# Tuning an antibody against a ribbon-helix-helix protein

Target, a ribbon-helix-helix domain-containing protein from Alphaproteobacteria: MVTDIPDTSTRIRKRSVTIAGHATSVSLEEAFWQALKNIAKSRGLSLNAQISEIDGARPETKPGNLSSAIRVFVLRNSAP

Starting antibody Fv: VH: QVQLVQSGAEVKKPGESVKVSCKASGYTFTDYPIHWVRQAPGQGLEWMGWIFPKYGNTQYNEKFKGRVTITADKSTSTAYMELSSLRSEDTAVYYCARMDDDVSYWGQGTTVTVSS VL: DIQMTQSPSSLSASVGDRVTITCKASQNINIFLAWYQQKPGKAPKLLISSASRLASGVPSRFSGSGSGTDFTLTISSLQPEDFATYFCQQYLTGARTFGQGTKVEIK

In silico complex, binder last:
Amino acid sequence: MVTDIPDTSTRIRKRSVTIAGHATSVSLEEAFWQALKNIAKSRGLSLNAQISEIDGARPETKPGNLSSAIRVFVLRNSAP
Amino acid sequence: QVQLVQSGAEVKKPGESVKVSCKASGYTFTDYPIHWVRQAPGQGLEWMGWIFPKYGNTQYNEKFKGRVTITADKSTSTAYMELSSLRSEDTAVYYCARMDDDVSYWGQGTTVTVSS
Amino acid sequence: DIQMTQSPSSLSASVGDRVTITCKASQNINIFLAWYQQKPGKAPKLLISSASRLASGVPSRFSGSGSGTDFTLTISSLQPEDFATYFCQQYLTGARTFGQGTKVEIK
């Protein structure tokens, strides 16, 4: 049975985050934003600190964009 | 409105334990870590640890060497901090706090006095 | 562990003075530094996050600067209500390490 409430989990949401003292824009599906927030909170980190850690860990030789790095991080670090 | 309300003042003797409560309201308790911070008379702020109520996981300041235990009761939206084997230097005001990226919410503080 | 060192430990100033407090981290904490104000008998109040972002409701005479290891809180024109103790706090990691505090006294 289909619910009356639209599923917005796949909608892309753009957020401004601060990395290395500069505002930057990150676009992710709402489900990935919620998962990322939960992972950061489970580590005692601010959302911005978690994103900064992900940004800093990207390979230098063939970096993906930050949004892709965050999605991979969420996939690898989501609780069972 | 977000509120953190702590239990009342305690007077203890060395070697005893104390358990301070922190009741949260005005937000989804399981979505945010709760930190515990203490302040001895005339001294600075000392972070003790945190709990994330959703999963019950914690991190502690190593200084306390397992003397501190932080727990949460999801059904009552209440976090607890228990400090065992009390010493006179544990005399302090104990705060619970929710520390977000751009805002913080603090309890009113609980005075614990440890005297012989 | 990340250690936070504030200076000075105390200062006296007059209403209208420019006050500067510094905070040094033992390792690079990027911009993940907060400033708190605490008045006697009260819980700390957040003034600044992300080294320079003013918290809601905080007067514009407060400002923060710095990144990496060296950070500064400035009060451009000290007011009577600014008599308080100020703490820096790192939040790069899950732990929250505070500086020793700076007590600001009105002359």

The site centred on a target helix carrying Asn38, Lys41, Ser42 and Arg43, a loop from Gly44 to Ser46, and another helix bearing Asn48, Ala49 and Ser52. Thr18 to Gly21 lay alongside. Antibody residues are labelled heavy or light, all others belong to the target, and numbering is sequential along each chain. All structures and binding effects here were predicted by a model, not measured in experiments.

## Heavy CDR-H2 and the light chain loops

Round 1 changed heavy Phe52 to Glu and light Leu92 to Phe, and the variant greatly underperformed the starting design in silico. Heavy Phe52, in CDR-H2, had rested against Lys41 and Ser42, while light Leu92, in CDR-L3, only grazed Leu45 and Ala49. No reliable pose emerged. Replacing a flat ring with a charge may have cost important packing, but either change could have been responsible.

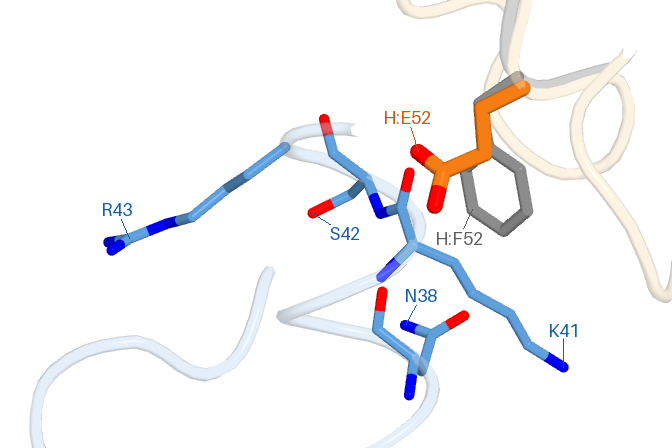
Heavy Phe52 to Glu on the earlier pose, with the old side chain gray, the new one orange, and target Asn38, Lys41, Ser42 and Arg43 blue. Dashes in these pictures mark polar contacts in a single prediction; the discussion ignores those that don't recur across predictions.

In round 2, heavy Phe52 to Trp with heavy Tyr55 to Asn was predicted to weaken binding sharply. Heavy Tyr55 had hydrogen-bonded to Asn38 and shared Ser42 with heavy Phe52. The variant could not be placed with confidence. Trp may have been too bulky, or Asn too short to reach the helix.

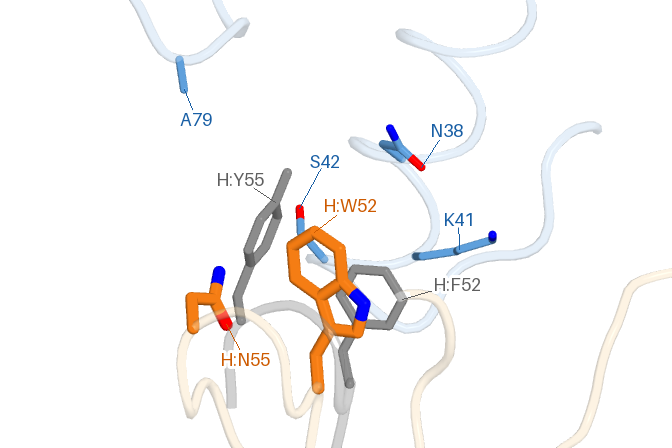
Heavy Phe52 to Trp and heavy Tyr55 to Asn, near target Asn38, Lys41 and Ser42.

Round 3, light Gly94 to Phe, was strongly disfavored by the calculation. This CDR-L3 glycine had sat just within reach of Arg43, Gly44 and Leu45, and its replacement left no dependable pose. There may have been no room for a ring, or the loop may have needed glycine's flexible backbone.

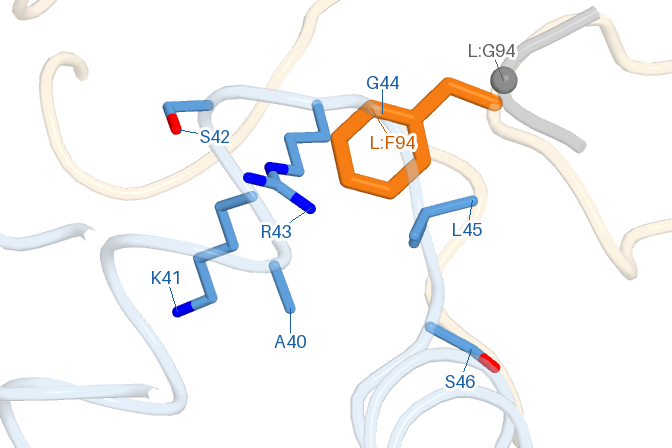
Light Gly94 to Phe on the earlier pose, beside target Arg43, Gly44 and Leu45.

Round 4 paired light Ile31 to Val with light Tyr91 to Ile and came out about level in the prediction, so the starting design stayed. Light Ile31, in CDR-L1, had touched Thr18, and light Tyr91 had leaned on Ser46. Now light Val31 met Ala57, and the backbone of light Ile91 hydrogen-bonded to Arg43. Because the pose differed, the tie said little about how these smaller side chains suited the original site.

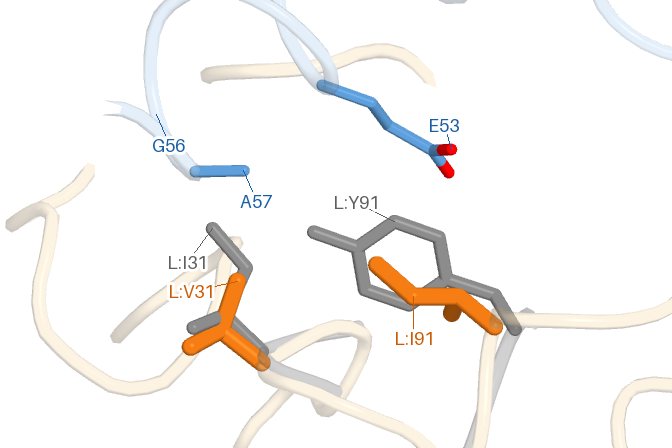
Light Ile31 to Val and light Tyr91 to Ile, with the old binder laid onto the new pose near target Glu53, Gly56 and Ala57.

For round 5, heavy Phe52 to Gln, the predicted effect was strongly negative. Without the ring against Lys41 and Ser42, the model found no convincing complex. Since this lone change added no charge, lost aromatic packing was the likely cause.

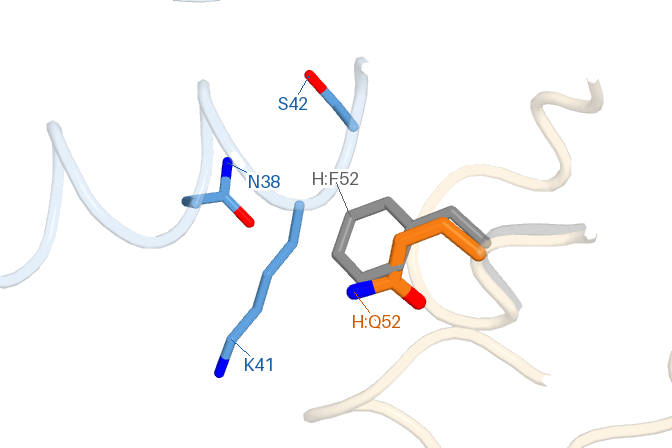
Heavy Phe52 to Gln on the earlier pose, with target Asn38, Lys41 and Ser42.

## Around target Gly44, Ser46 and Asn48

Round 6 changed heavy Asp31 to Glu and light Phe32 to Glu, and the pair outperformed the starting design in silico. In CDR-H1, heavy Glu31 kept the hydrogen bond from its backbone to Lys41. Light Phe32 had lain against Asn48, Ala49 and Ser52, whereas light Glu32 hydrogen-bonded to Ser46 and Asn48 and still touched Ala49.

Elsewhere, light Asn30 gained a bond to the Gly21 backbone, and heavy Asp101 in CDR-H3 lost its contacts with Ser46 and Leu47. A carboxylate plausibly suited the target's hydroxyl and amide donors better than a ring did, although neither change was made alone. Both were carried forward.

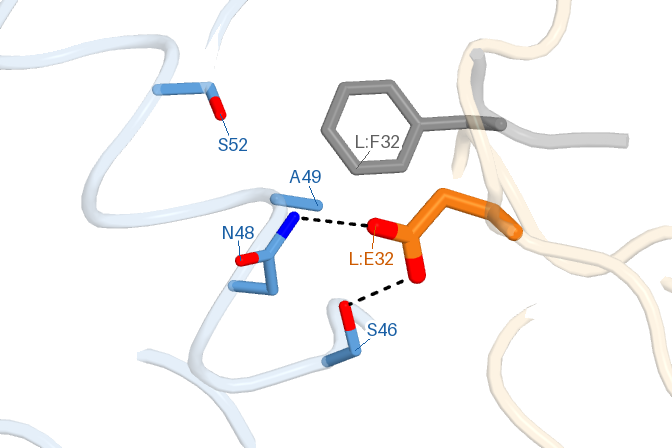
Light Phe32 to Glu, with target Ser46, Asn48, Ala49 and Ser52.

In round 7, light Asn30 to Phe with light Tyr91 to Asp came out far behind the best design so far in the prediction. The pose was uncertain. A Phe side chain could not hydrogen-bond to the Gly21 backbone, and Asp offered Ser46 less surface while probably putting a second negative charge near light Glu32. Either could have hurt.

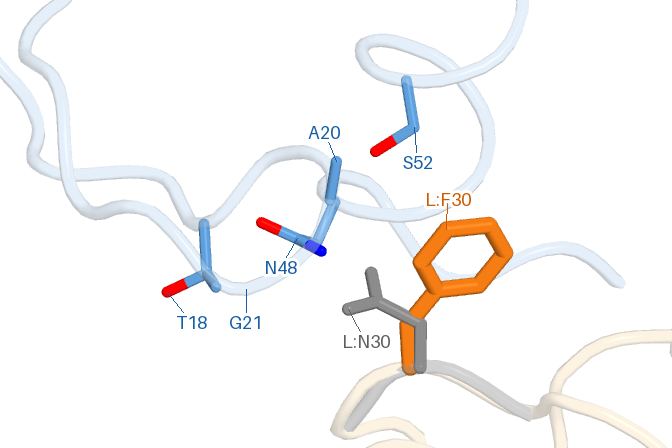
Light Asn30 to Phe on the earlier pose, near target Thr18, Gly21 and Ser52.

Round 8 combined heavy Trp50 to Phe with light Leu92 to Phe, leaving predicted binding essentially unchanged, and neither was kept. The smaller CDR-H2 ring still covered Arg43 and Gly44, and light Phe92 only skimmed Leu45 and Ala49. Heavy Asp101 regained contact with Ser46 and light Asn30 added bonds to the Ala20 backbone and Ser52, but light Arg96 lost its bond to the Gly44 backbone. Tolerance of light Phe92 here pointed to heavy Glu52 as the problem in round 1.

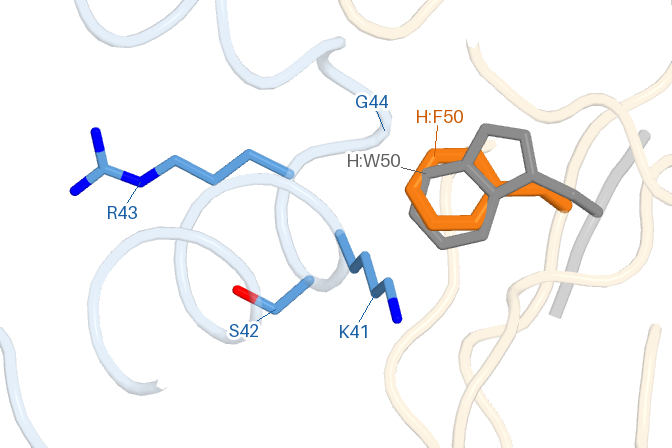
Heavy Trp50 to Phe, beside target Lys41 through Gly44.

## CDR-H1, CDR-L1 and their neighbours

Round 9, heavy Pro33 to Ile, was predicted to weaken binding greatly. The proline had nestled against Lys41, and the variant had no trustworthy pose. A branched side chain may have crowded this spot.

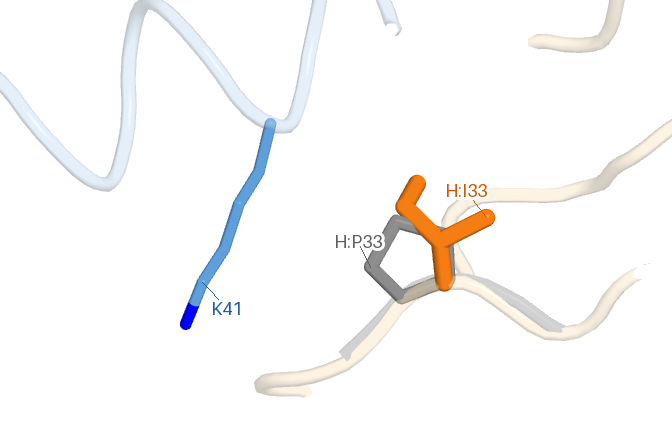
Heavy Pro33 to Ile on the earlier pose, beside target Lys41.

Round 10 changed light Glu32 to Ile, which the calculation strongly disfavored. The Ile side chain could not hydrogen-bond to Ser46 or Asn48, and no clear binding mode remained. This supported the idea that those polar contacts mattered.

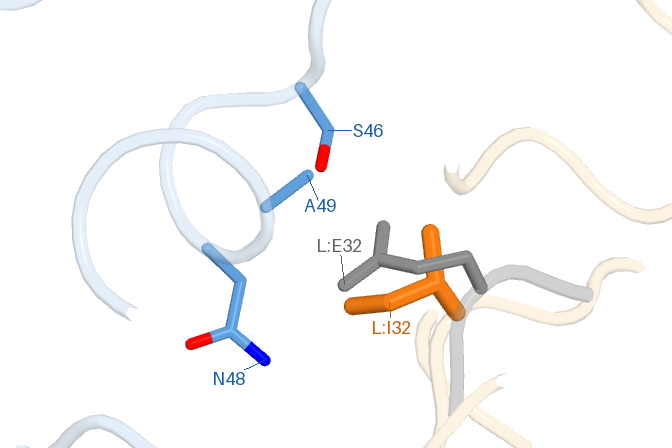
Light Glu32 to Ile, with target Ser46, Asn48 and Ala49.

In round 11, heavy Trp50 to His underperformed in silico by a wide margin. Where Trp had pressed against Arg43 and Gly44, His made only glancing contact with them and Ser42. Since Phe had been tolerated, the position seemed to need a larger, more hydrophobic ring than histidine's.

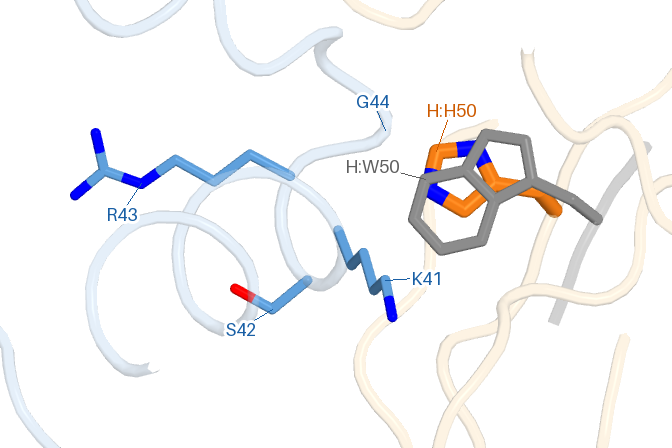
Heavy Trp50 to His, beside target Lys41 through Gly44.

Round 12, heavy Pro33 to Glu, had a large negative predicted effect. An acid beside Lys41 might have formed a salt bridge, yet the antibody could not be reliably positioned. As with Ile, size may have been the obstacle.

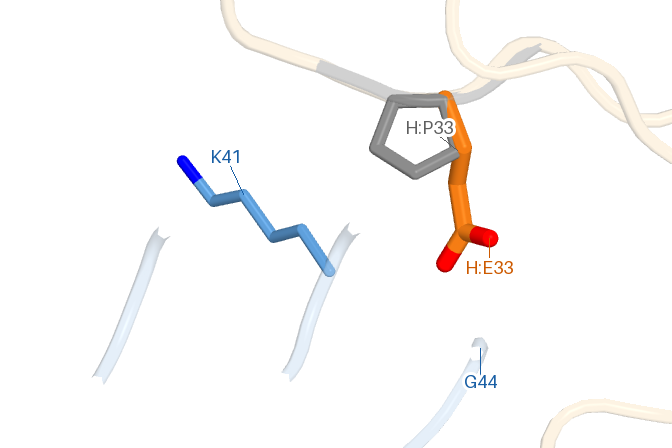
Heavy Pro33 to Glu on the earlier pose, with target Lys41 and Gly44.

With light Ile31 to Leu, round 13 fell far behind in the prediction. Ile had rested on Thr18, and Leu gave no settled pose. Branching may have mattered to the loop's shape, but the contacts did not explain so large a loss.

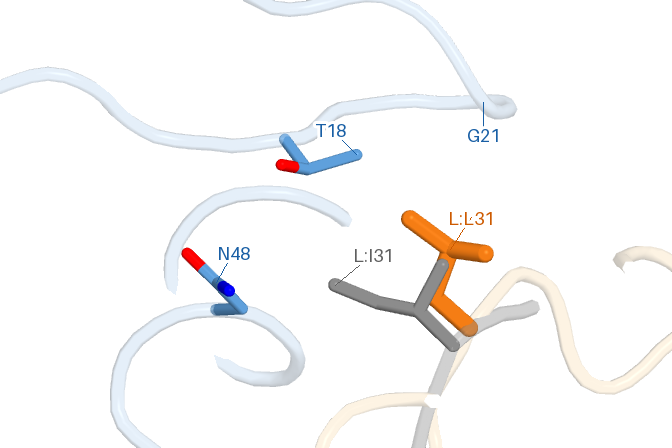
Light Ile31 to Leu, near target Thr18, Gly21 and Asn48.

## Around target Lys41

Round 14, heavy Pro33 to Asn, was predicted to strengthen binding and became the best design so far. Asn preserved the packing against Lys41 and added a hydrogen bond to its backbone, while heavy Glu31 lost its own bond to that residue. Compact and neutral, Asn could donate a hydrogen bond through its side chain, which probably set it apart from Pro, Ile and Glu.

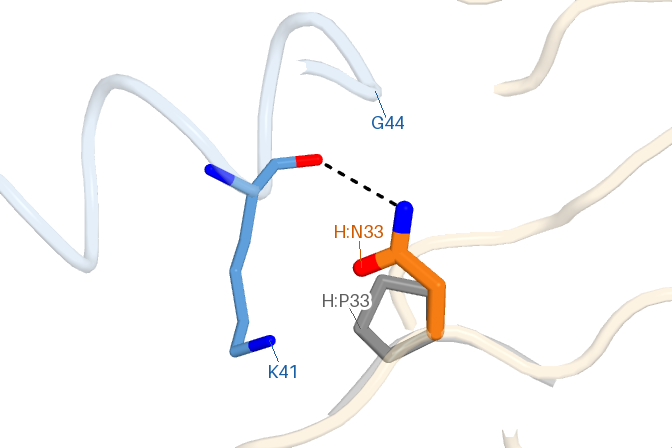
Heavy Pro33 to Asn, with target Lys41 and Gly44.

In round 15, heavy Tyr32 to Asp had a roughly neutral predicted effect and was not kept. Packing against Lys41 gave way to a salt bridge, and heavy Asp101 also paired with that lysine. Heavy Trp50 and heavy Asn57 gained contact with Ser42, but heavy Lys54 and heavy Tyr55 lost their bonds to Asn38. The gains and losses apparently cancelled.

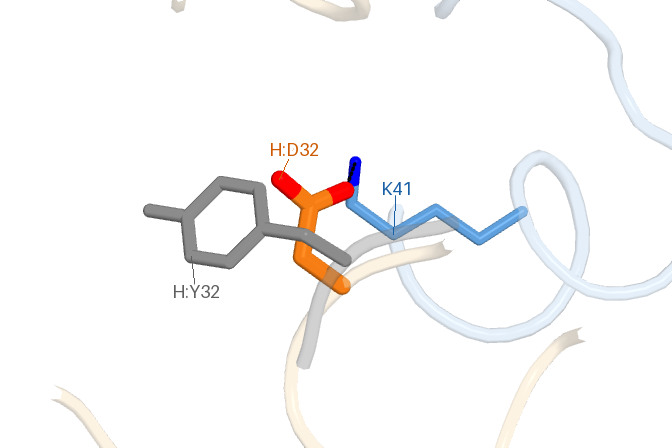
Heavy Tyr32 to Asp, beside target Lys41.

## The whole interface

The overall best came from round 14 and carried heavy Asp31 to Glu, heavy Pro33 to Asn and light Phe32 to Glu. It far outperformed the starting design in silico, with moderate confidence in its modelled interface.

Final design: VH: QVQLVQSGAEVKKPGESVKVSCKASGYTFTEYNIHWVRQAPGQGLEWMGWIFPKYGNTQYNEKFKGRVTITADKSTSTAYMELSSLRSEDTAVYYCARMDDDVSYWGQGTTVTVSS VL: DIQMTQSPSSLSASVGDRVTITCKASQNINIELAWYQQKPGKAPKLLISSASRLASGVPSRFSGSGSGTDFTLTISSLQPEDFATYFCQQYLTGARTFGQGTKVEIK

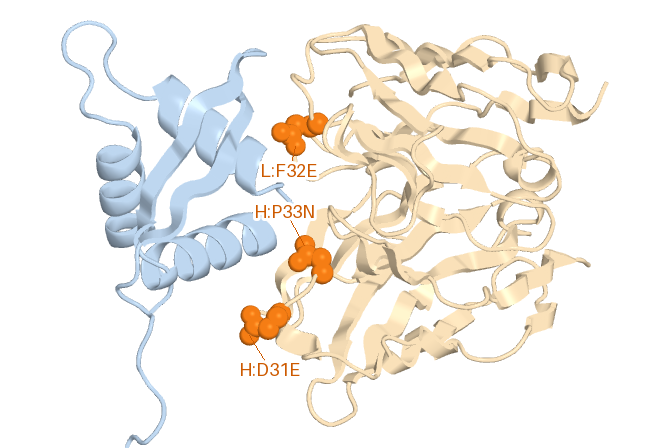
The final complex, with the target pale blue, the antibody pale orange and the changed side chains as orange spheres.

On the heavy chain, the predictions favored Asn at 33 for the Lys41 backbone, Phe at 52 against the helix, and Trp or Phe at 50 over Arg43 and Gly44. Heavy Lys54, heavy Tyr55 and heavy Asn57 supplied hydrogen bonds around Asn38 and Ser42. On the light chain, they favored Glu at 32 to accept bonds from Ser46 and Asn48, Ile at 31 against Thr18, and Gly at 94, with light Asn30, light Tyr91 and light Arg96 retained.

The calculation disfavored replacing heavy Phe52, His at heavy 50, Ile or Glu at heavy 33, Leu at light 31, Ile at light 32 and a bulky ring at light 94. Extra negative charge beside Lys41 brought no predicted gain. Overall, the predictions favored preserving the close aromatic packing while adding polar groups that fitted specific partners.